# Fitting an antibody to a zinc-dependent protease

How do you grip a surface that is both greasy and acidic? Our target, a Zn-dependent protease with an MMP-like domain, sets hydrophobic side chains among aspartates. A binder has to cover the former while leaving the latter with water or a polar partner.

Here is the target: MPVRMSDDDFDGLVSDALDTIPAELTDAIDNVVILVEAHNPEAPDILGLYHGVALTSRDHDYGGFLPDTITIYREPILAMCHSREQVVHEVAVTVIHEIAHHFGIDDAWLHANGWG

And here is the starting antibody Fv: VH: QVQLQQSGPRLVRPSQTLSLTCAISGDSIRLGLKAWSWIRQSPSRGLEWLGRTQRTLKWFNDYAVSVKSRITVNPDTSRNQFTLQLNSVTPEDTALYYCARIDRFLDEPPSVVLHYWGQGTLVTVSS VL: QSALTQPASVSGSPGQSITISCTGTSSDIGRYNYVNWYQQHPDKAPKVLLYEVSKRPSGVSSRFSGSKSGNTASLTISGLQAEDQADYHCSSSNKDKKYVFGGGTKLTVL

Co-folded model of the target and the binder:
């Protein structure tokens, strides 16, 4: 039976999941904002998506550029999970896979570090 | 309903560290949809934004240039609060200090709005 | 010294309209719509009146309106009331200055 929770509870589990990501990845990647949305209208089954809009110059105003983002899609994640612990795990895996896909980190590294 | 409750000493000696805490109820500091900031107000300088902390993949901090060498803003997720530390204070750091929540990314382009404020803490830096 | 320039004081009589200006540079105000307005009564924290130049949060009277022309933003209070007597602060943000405030304007209702 799919797990149910409030949006605030889900956001808390996302934060818990981010705390489990290896420092090797988080230290190498700065200024990535995590967003939570119900689902992606164009691909309702995806669990997350990395949007690469790099802020590469300190001379630009906020209004000219957005930071890179990873969007976590709440509905498909909750639909496949049966516990709060599984939600934390699936969010962490989703974030790591979006990072790996965007930066070209291969599946062998993910498997070797327990994220396969 | 979001509420920000401040605490900390009101008298600090020159050269010491000013330390304030902002406790959050009705919201959570854990996720980075919002940011958490400190502002101060004095008669001579008016309102002055000092810095913020925000949850990204890790914790992101951003500080006003005027205090960047002396300031730290720290989150405490277990207590749902955040702190201000301002080192090496002088009498010019005497001010009314506020914490506030920054709301952002509800529309494009992003906006920075100080929507919820703490009650304020008057801190005097004096021998 | 404030990054944004506001008049130090303005005054008006009940029922009148008044306007408070907030002037900066192109990067402060002109290029983008990040101007906010805060109302502050004595011994109280500031309260958001307007954000993104002209947007009103829920619960803020339509007597408060905002606009921008060039590098100057304006807060207009129509139908002035005694409780509008307060300090008013503009703010803006950009990459270089982060978040900046005007010097504040004291509104006196005569």

Numbering runs sequentially along each chain. Every structure and outcome here is a computed prediction, with no experiment to confirm it. Each mutant is made from, and compared with, the best design so far, the incumbent.

## Heavy-chain K58→Y

We begin in CDR-H2, where heavy-chain K58 forms a salt bridge with target D27. The model suggests that K58→Y leaves affinity lower than before. The mutant cannot be placed reliably on the target, so a poor fit for the bulky ring is only a guess.

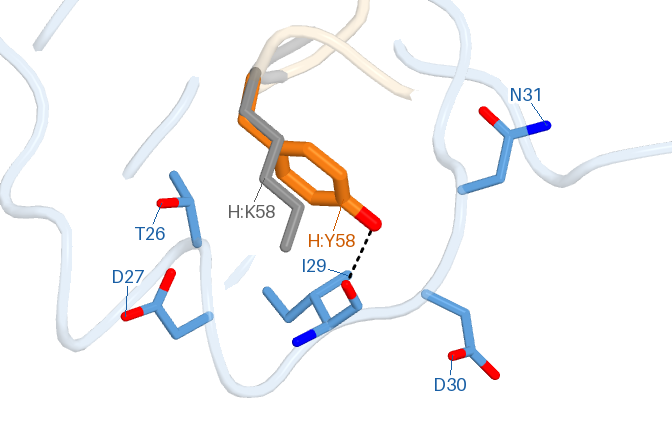
Heavy-chain K58→Y, with the old side chain gray, the new one orange, and target residues including T26 and D27 blue. Throughout, dashed lines are the polar contacts of just the one model drawn; only those that persist from model to model count as bonds in the text.

## Heavy-chain L31→N

Heavy-chain L31, in CDR-H1, rests against target D11, V14 and I34. So here's the deal with L31→N: it is predicted to bind worse. No dependable pose emerges, but a polar amide is plausibly a poor partner for valine and isoleucine. We keep the leucine.

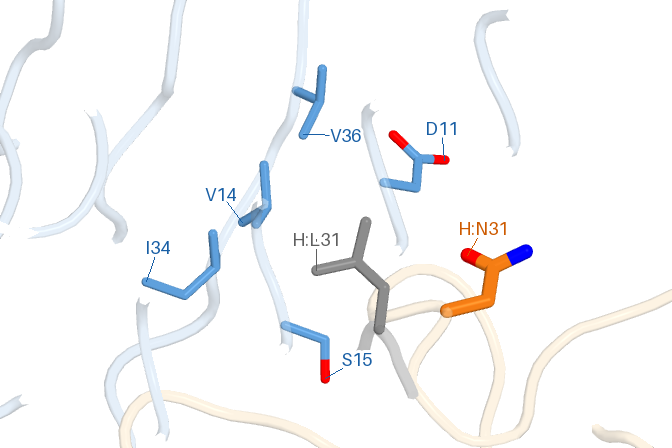
Heavy-chain L31→N, laid onto the earlier design's pose, near target D11, V14 and I34.

## Heavy-chain L57→F and light-chain D96→P

Heavy-chain L57 nestles among target I29, V32, I34 and I99, and its backbone hydrogen-bonds to that of V32. Light-chain D96 has no lasting contact. Per the model, L57→F with D96→P probably lowers affinity. The resulting pose is uncertain, and we cannot divide the blame between the mutations. Neither is kept.

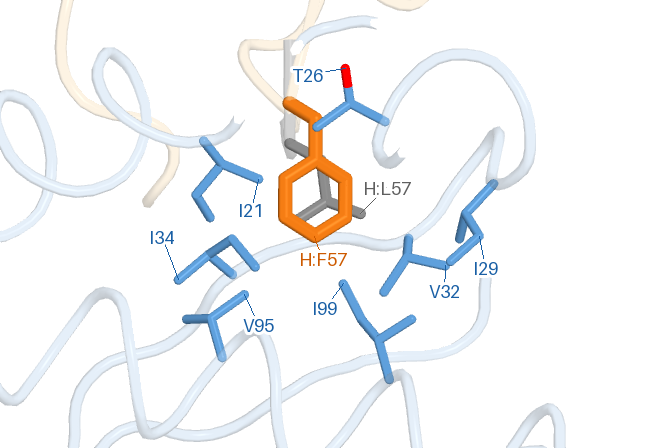
Heavy-chain L57→F among target I29, V32, I34 and I99.

## Heavy-chain R104→Y

Now to CDR-H3, where heavy-chain R104 has no consistent partner on the target. The model suggests that R104→Y raises affinity, making this mutant the incumbent. The tyrosine lies against target F65 and L66, while heavy-chain L57 picks up target T26. An aromatic ring likely covers that hydrophobic stretch of loop better than a flexible, charged arginine does.

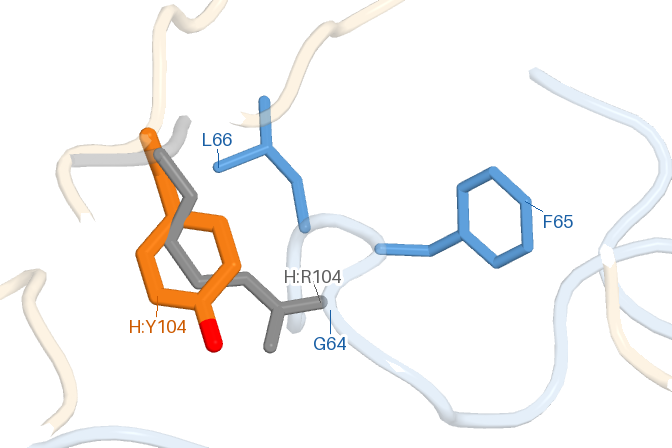
Heavy-chain R104→Y by target G64, F65 and L66, with the old binder laid onto the new pose.

## Heavy-chain L57→W

Heavy-chain L57 now touches target T26, I29, I34 and I99, and keeps its backbone bond to V32. Here's the deal with L57→W: we expect weaker binding. Tryptophan reaches target I21, but the I34 contact and the backbone bond are gone. The large ring may push the loop away from the target's strand. Leucine stays.

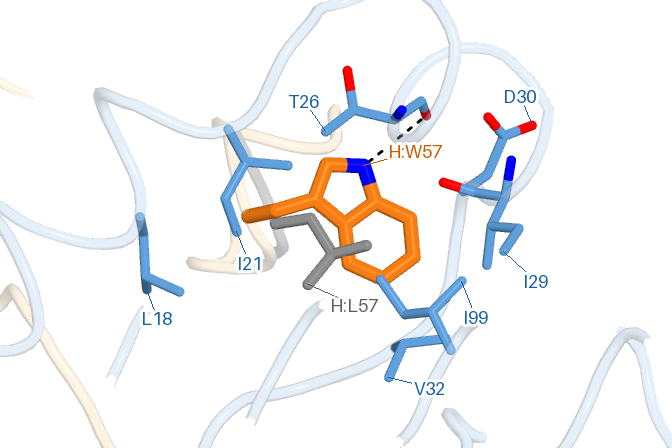
Heavy-chain L57→W amid target I21, T26, I29, V32 and I99.

## Heavy-chain F60→K

Heavy-chain F60, also in CDR-H2, makes no sustained contact. Per the model, F60→K probably boosts affinity, and we carry it forward. The lysine settles against target D30, and heavy-chain R55 gains a hydrogen bond to target S15, although heavy-chain Y104 loses target F65. A positive charge plausibly suits this acidic spot, even though no salt bridge appears.

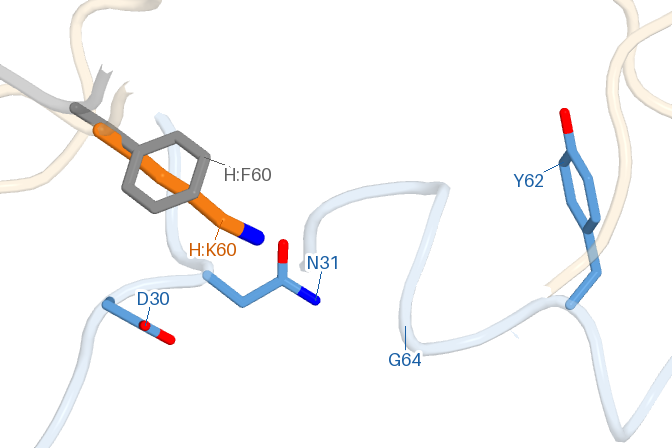
Heavy-chain F60→K beside target D30 and N31.

## Heavy-chain K58→G and light-chain Y34→F

Heavy-chain K58 touches target T26 and pairs with D27, while light-chain Y34 leans on target Y62. The model suggests that K58→G with Y34→F leaves affinity higher than before, so both join the incumbent.

The glycine only grazes T26, but the phenylalanine meets target Y62, F65 and L66. Heavy-chain T56 also gains target D30, and heavy-chain L106 gains target P67. Shedding the hydroxyl may help the ring settle, and glycine may relax CDR-H2, but neither mutation is tested alone.

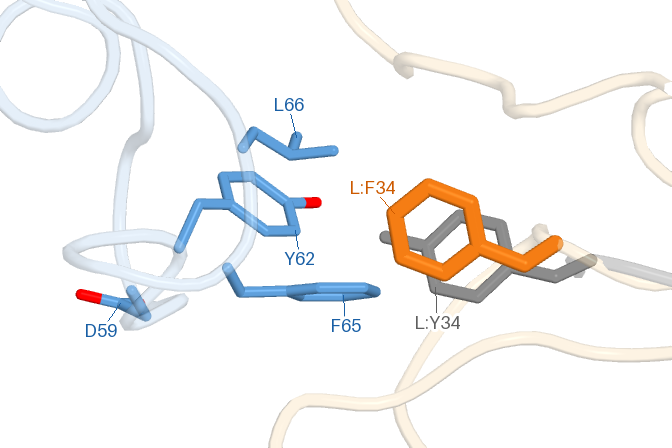
Light-chain Y34→F with target Y62, F65 and L66.

## Light-chain N94→D

Light-chain N94, in CDR-L3, just brushes target F65. So here's the deal with N94→D: predicted binding is about the same. Aspartate brushes F65 just as lightly, suggesting that this position is too peripheral for the charge to matter. The incumbent stands.

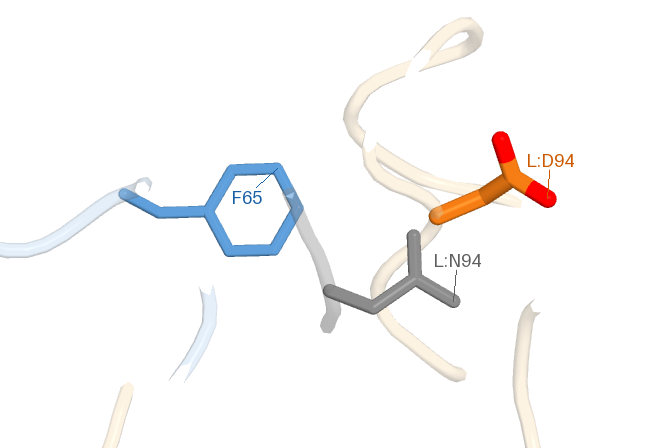
Light-chain N94→D near target F65.

## Heavy-chain L31→N, revisited

In the present incumbent, heavy-chain L31 sits against target D11 and V14. Per the model, L31→N probably lowers affinity here too, so we leave it behind. Asparagine holds no stable contact, and neighbouring heavy-chain R30 loses both target G12 and its hydrogen bond to the backbone of target D8. Leucine seems to secure this part of CDR-H1 against the helix.

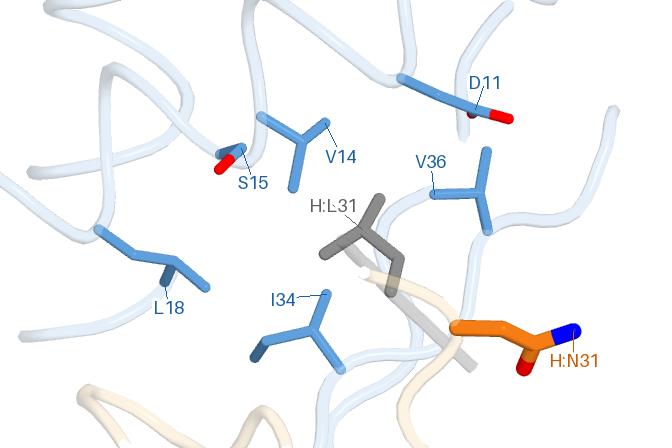
Heavy-chain L31→N alongside target D11, V14 and S15.

## Heavy-chain Q54→Y and L57→I

Heavy-chain Q54 rests on target V33, and heavy-chain L57 fills the pocket of target T26, I29, V32, I34 and I99. The model suggests that Q54→Y with L57→I reduces affinity, and neither is retained.

Yet tyrosine adds a hydrogen bond to target N31, and isoleucine keeps the backbone bond, trading target I29 for I21 and V95. These contacts do not explain the loss or tell us which mutation causes it.

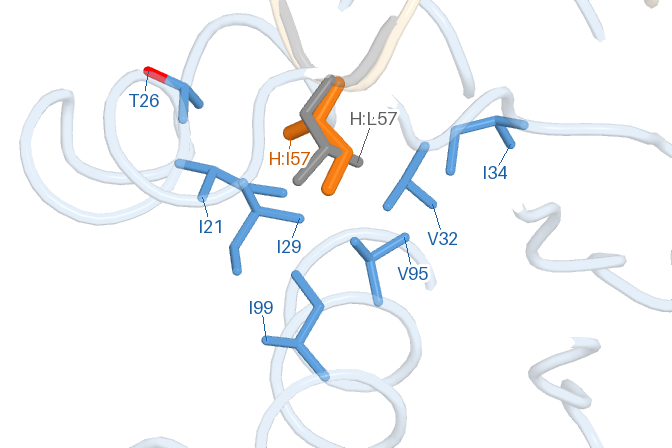
Heavy-chain L57→I among target I21, I29, V32 and V95.

## Heavy-chain L57→F

Now heavy-chain L57 changes alone, starting from the same pocket contacts and backbone bond. Here's the deal with L57→F: it is predicted to bind far worse. The ring adds target I70 and V95, but the backbone bond to target V32 disappears, and heavy-chain T56 loses target D30. As with tryptophan, extra bulk apparently spoils the backbone's fit. The incumbent keeps leucine.

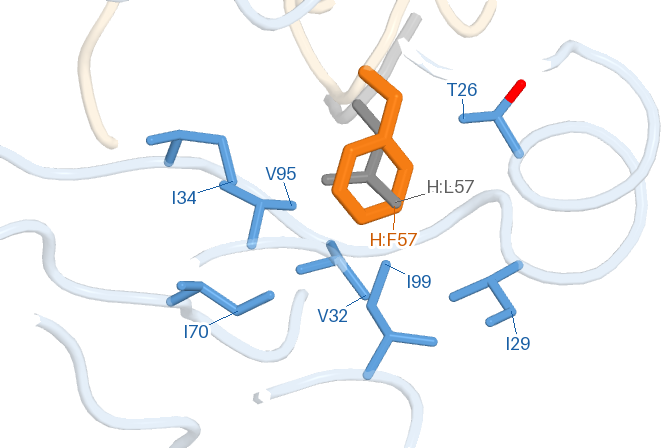
Heavy-chain L57→F with target V32, I34, I70 and V95.

## Heavy-chain L33→A

Heavy-chain L33 only skims target V33, L35, P67 and T69. Per the model, L33→A probably does not alter affinity, so the incumbent remains. Alanine still skims V33 and L35. Heavy-chain G32 gains a backbone hydrogen bond with target I34, while heavy-chain R30 loses target D8 and G12, changes that may cancel.

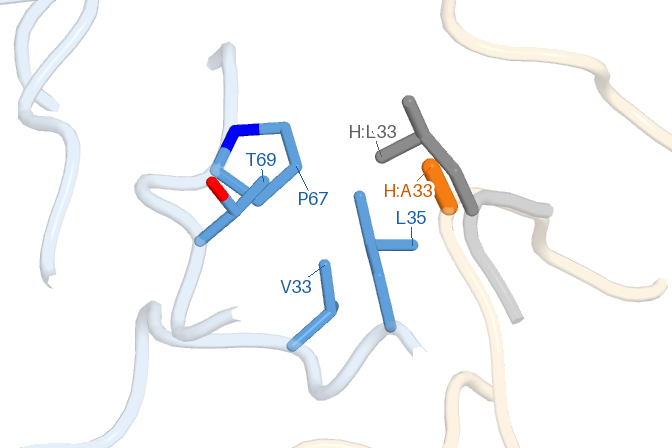
Heavy-chain L33→A facing target V33, L35, P67 and T69.

## Light-chain F34→L

Light-chain F34 lies against target Y62, F65 and L66. The model suggests that F34→L leaves affinity about where it was. Leucine retains only F65, so the ring's wider reach appears dispensable. We stay with phenylalanine.

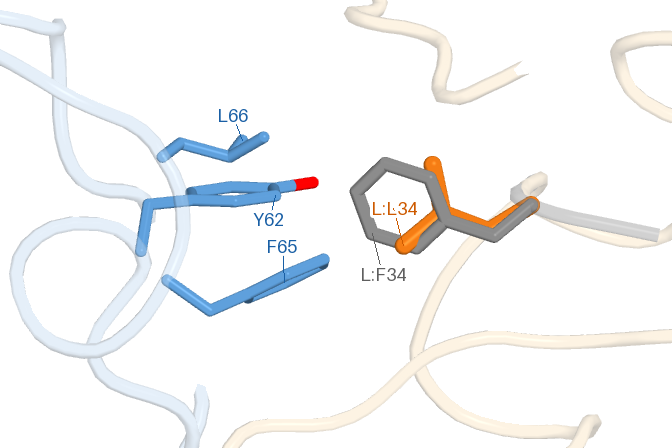
Light-chain F34→L beside target Y62, F65 and L66.

## Heavy-chain E108→M

Heavy-chain E108, in CDR-H3, makes glancing contact with target T56, S57 and Y62. So here's the deal with E108→M: modelled binding is essentially unchanged. Methionine does fit against target A54, T56 and Y62, and the contacts do not reveal why that brings no gain. It is not carried forward.

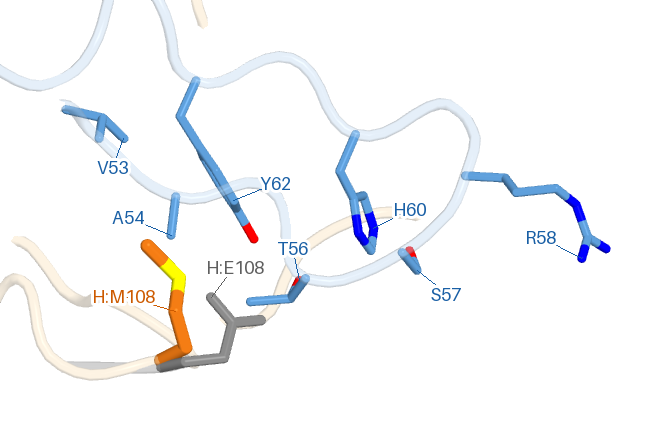
Heavy-chain E108→M near target A54, T56 and Y62.

## Heavy-chain L33→I

Back to heavy-chain L33 and its faint contacts with target V33, L35, P67 and T69. Per the model, L33→I probably makes no difference to affinity, and the incumbent holds. Isoleucine engages L35 and P67, but heavy-chain L106 loses target P67 and light-chain F34 loses target L66. Packing may simply be redistributed.

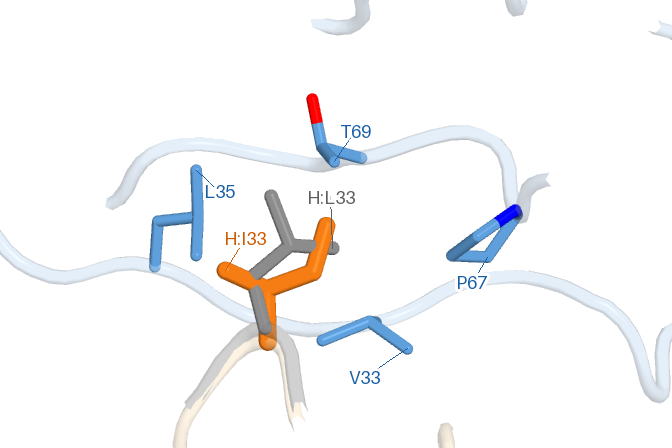
Heavy-chain L33→I by target L35 and P67.

## Heavy-chain G32→L and L57→F

Heavy-chain G32 lightly touches target V33, I34 and L35, while heavy-chain L57 occupies its pocket, bonded to target V32. The model suggests that G32→L with L57→F leaves affinity far lower, so both are dropped. There is no trustworthy pose to inspect. Because L57→F alone already carries a large predicted cost, we cannot judge G32→L separately.

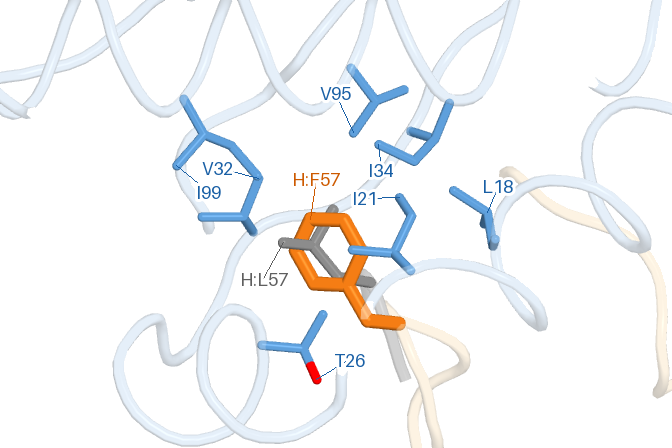
Heavy-chain L57→F amid target T26, V32, I34 and I99.

## Light-chain Y32→N

Light-chain Y32, in CDR-L1, rests on target H60 and Y62. Here's the deal with Y32→N: expected binding is about the same, and tyrosine stays. Asparagine merely grazes target D59. Heavy-chain V112 gains target F65 as heavy-chain L106 loses target P67. The remaining contacts may be enough to hold this loop.

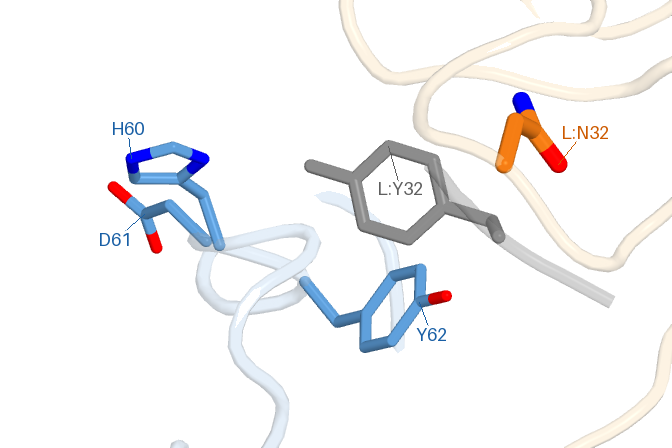
Light-chain Y32→N with target H60, D61 and Y62.

## Heavy-chain K58→G, F60→K and R104→Y with light-chain Y34→F

The best design in the series carries these four mutations. Its interface is confidently modelled, and its predicted binding is far better than the start's.

Here is its sequence: VH: QVQLQQSGPRLVRPSQTLSLTCAISGDSIRLGLKAWSWIRQSPSRGLEWLGRTQRTLGWKNDYAVSVKSRITVNPDTSRNQFTLQLNSVTPEDTALYYCARIDYFLDEPPSVVLHYWGQGTLVTVSS VL: QSALTQPASVSGSPGQSITISCTGTSSDIGRYNFVNWYQQHPDKAPKVLLYEVSKRPSGVSSRFSGSKSGNTASLTISGLQAEDQADYHCSSSNKDKKYVFGGGTKLTVL

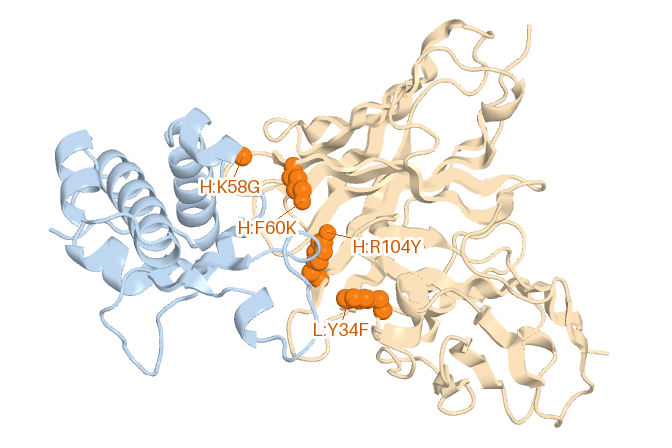
The whole final complex, with the target pale blue, the binder pale orange, and side chains that differ from the start as orange spheres.

So what does this target want? Above all, the predictions favor leucine at heavy-chain 57, filling the hydrophobic pocket while its backbone pairs with target V32. They also favor leucine at heavy-chain 31, against the helix that heavy-chain R30 and R55 hold through polar contacts. Lysine is preferred at heavy-chain 60, beside target D30, and tyrosine at heavy-chain 104, over target L66 and P67. Glycine at heavy-chain 58 and phenylalanine at light-chain 34 are supported as a pair, with leucine serving about equally at the latter.

Heavy-chain 33 and 108 and light-chain 32 and 94 tolerate the substitutions tried. The predictions argue against asparagine at heavy-chain 31, tyrosine at heavy-chain 58, and especially aromatic bulk at heavy-chain 57, where reaching new pocket residues comes at the cost of the backbone hydrogen bond.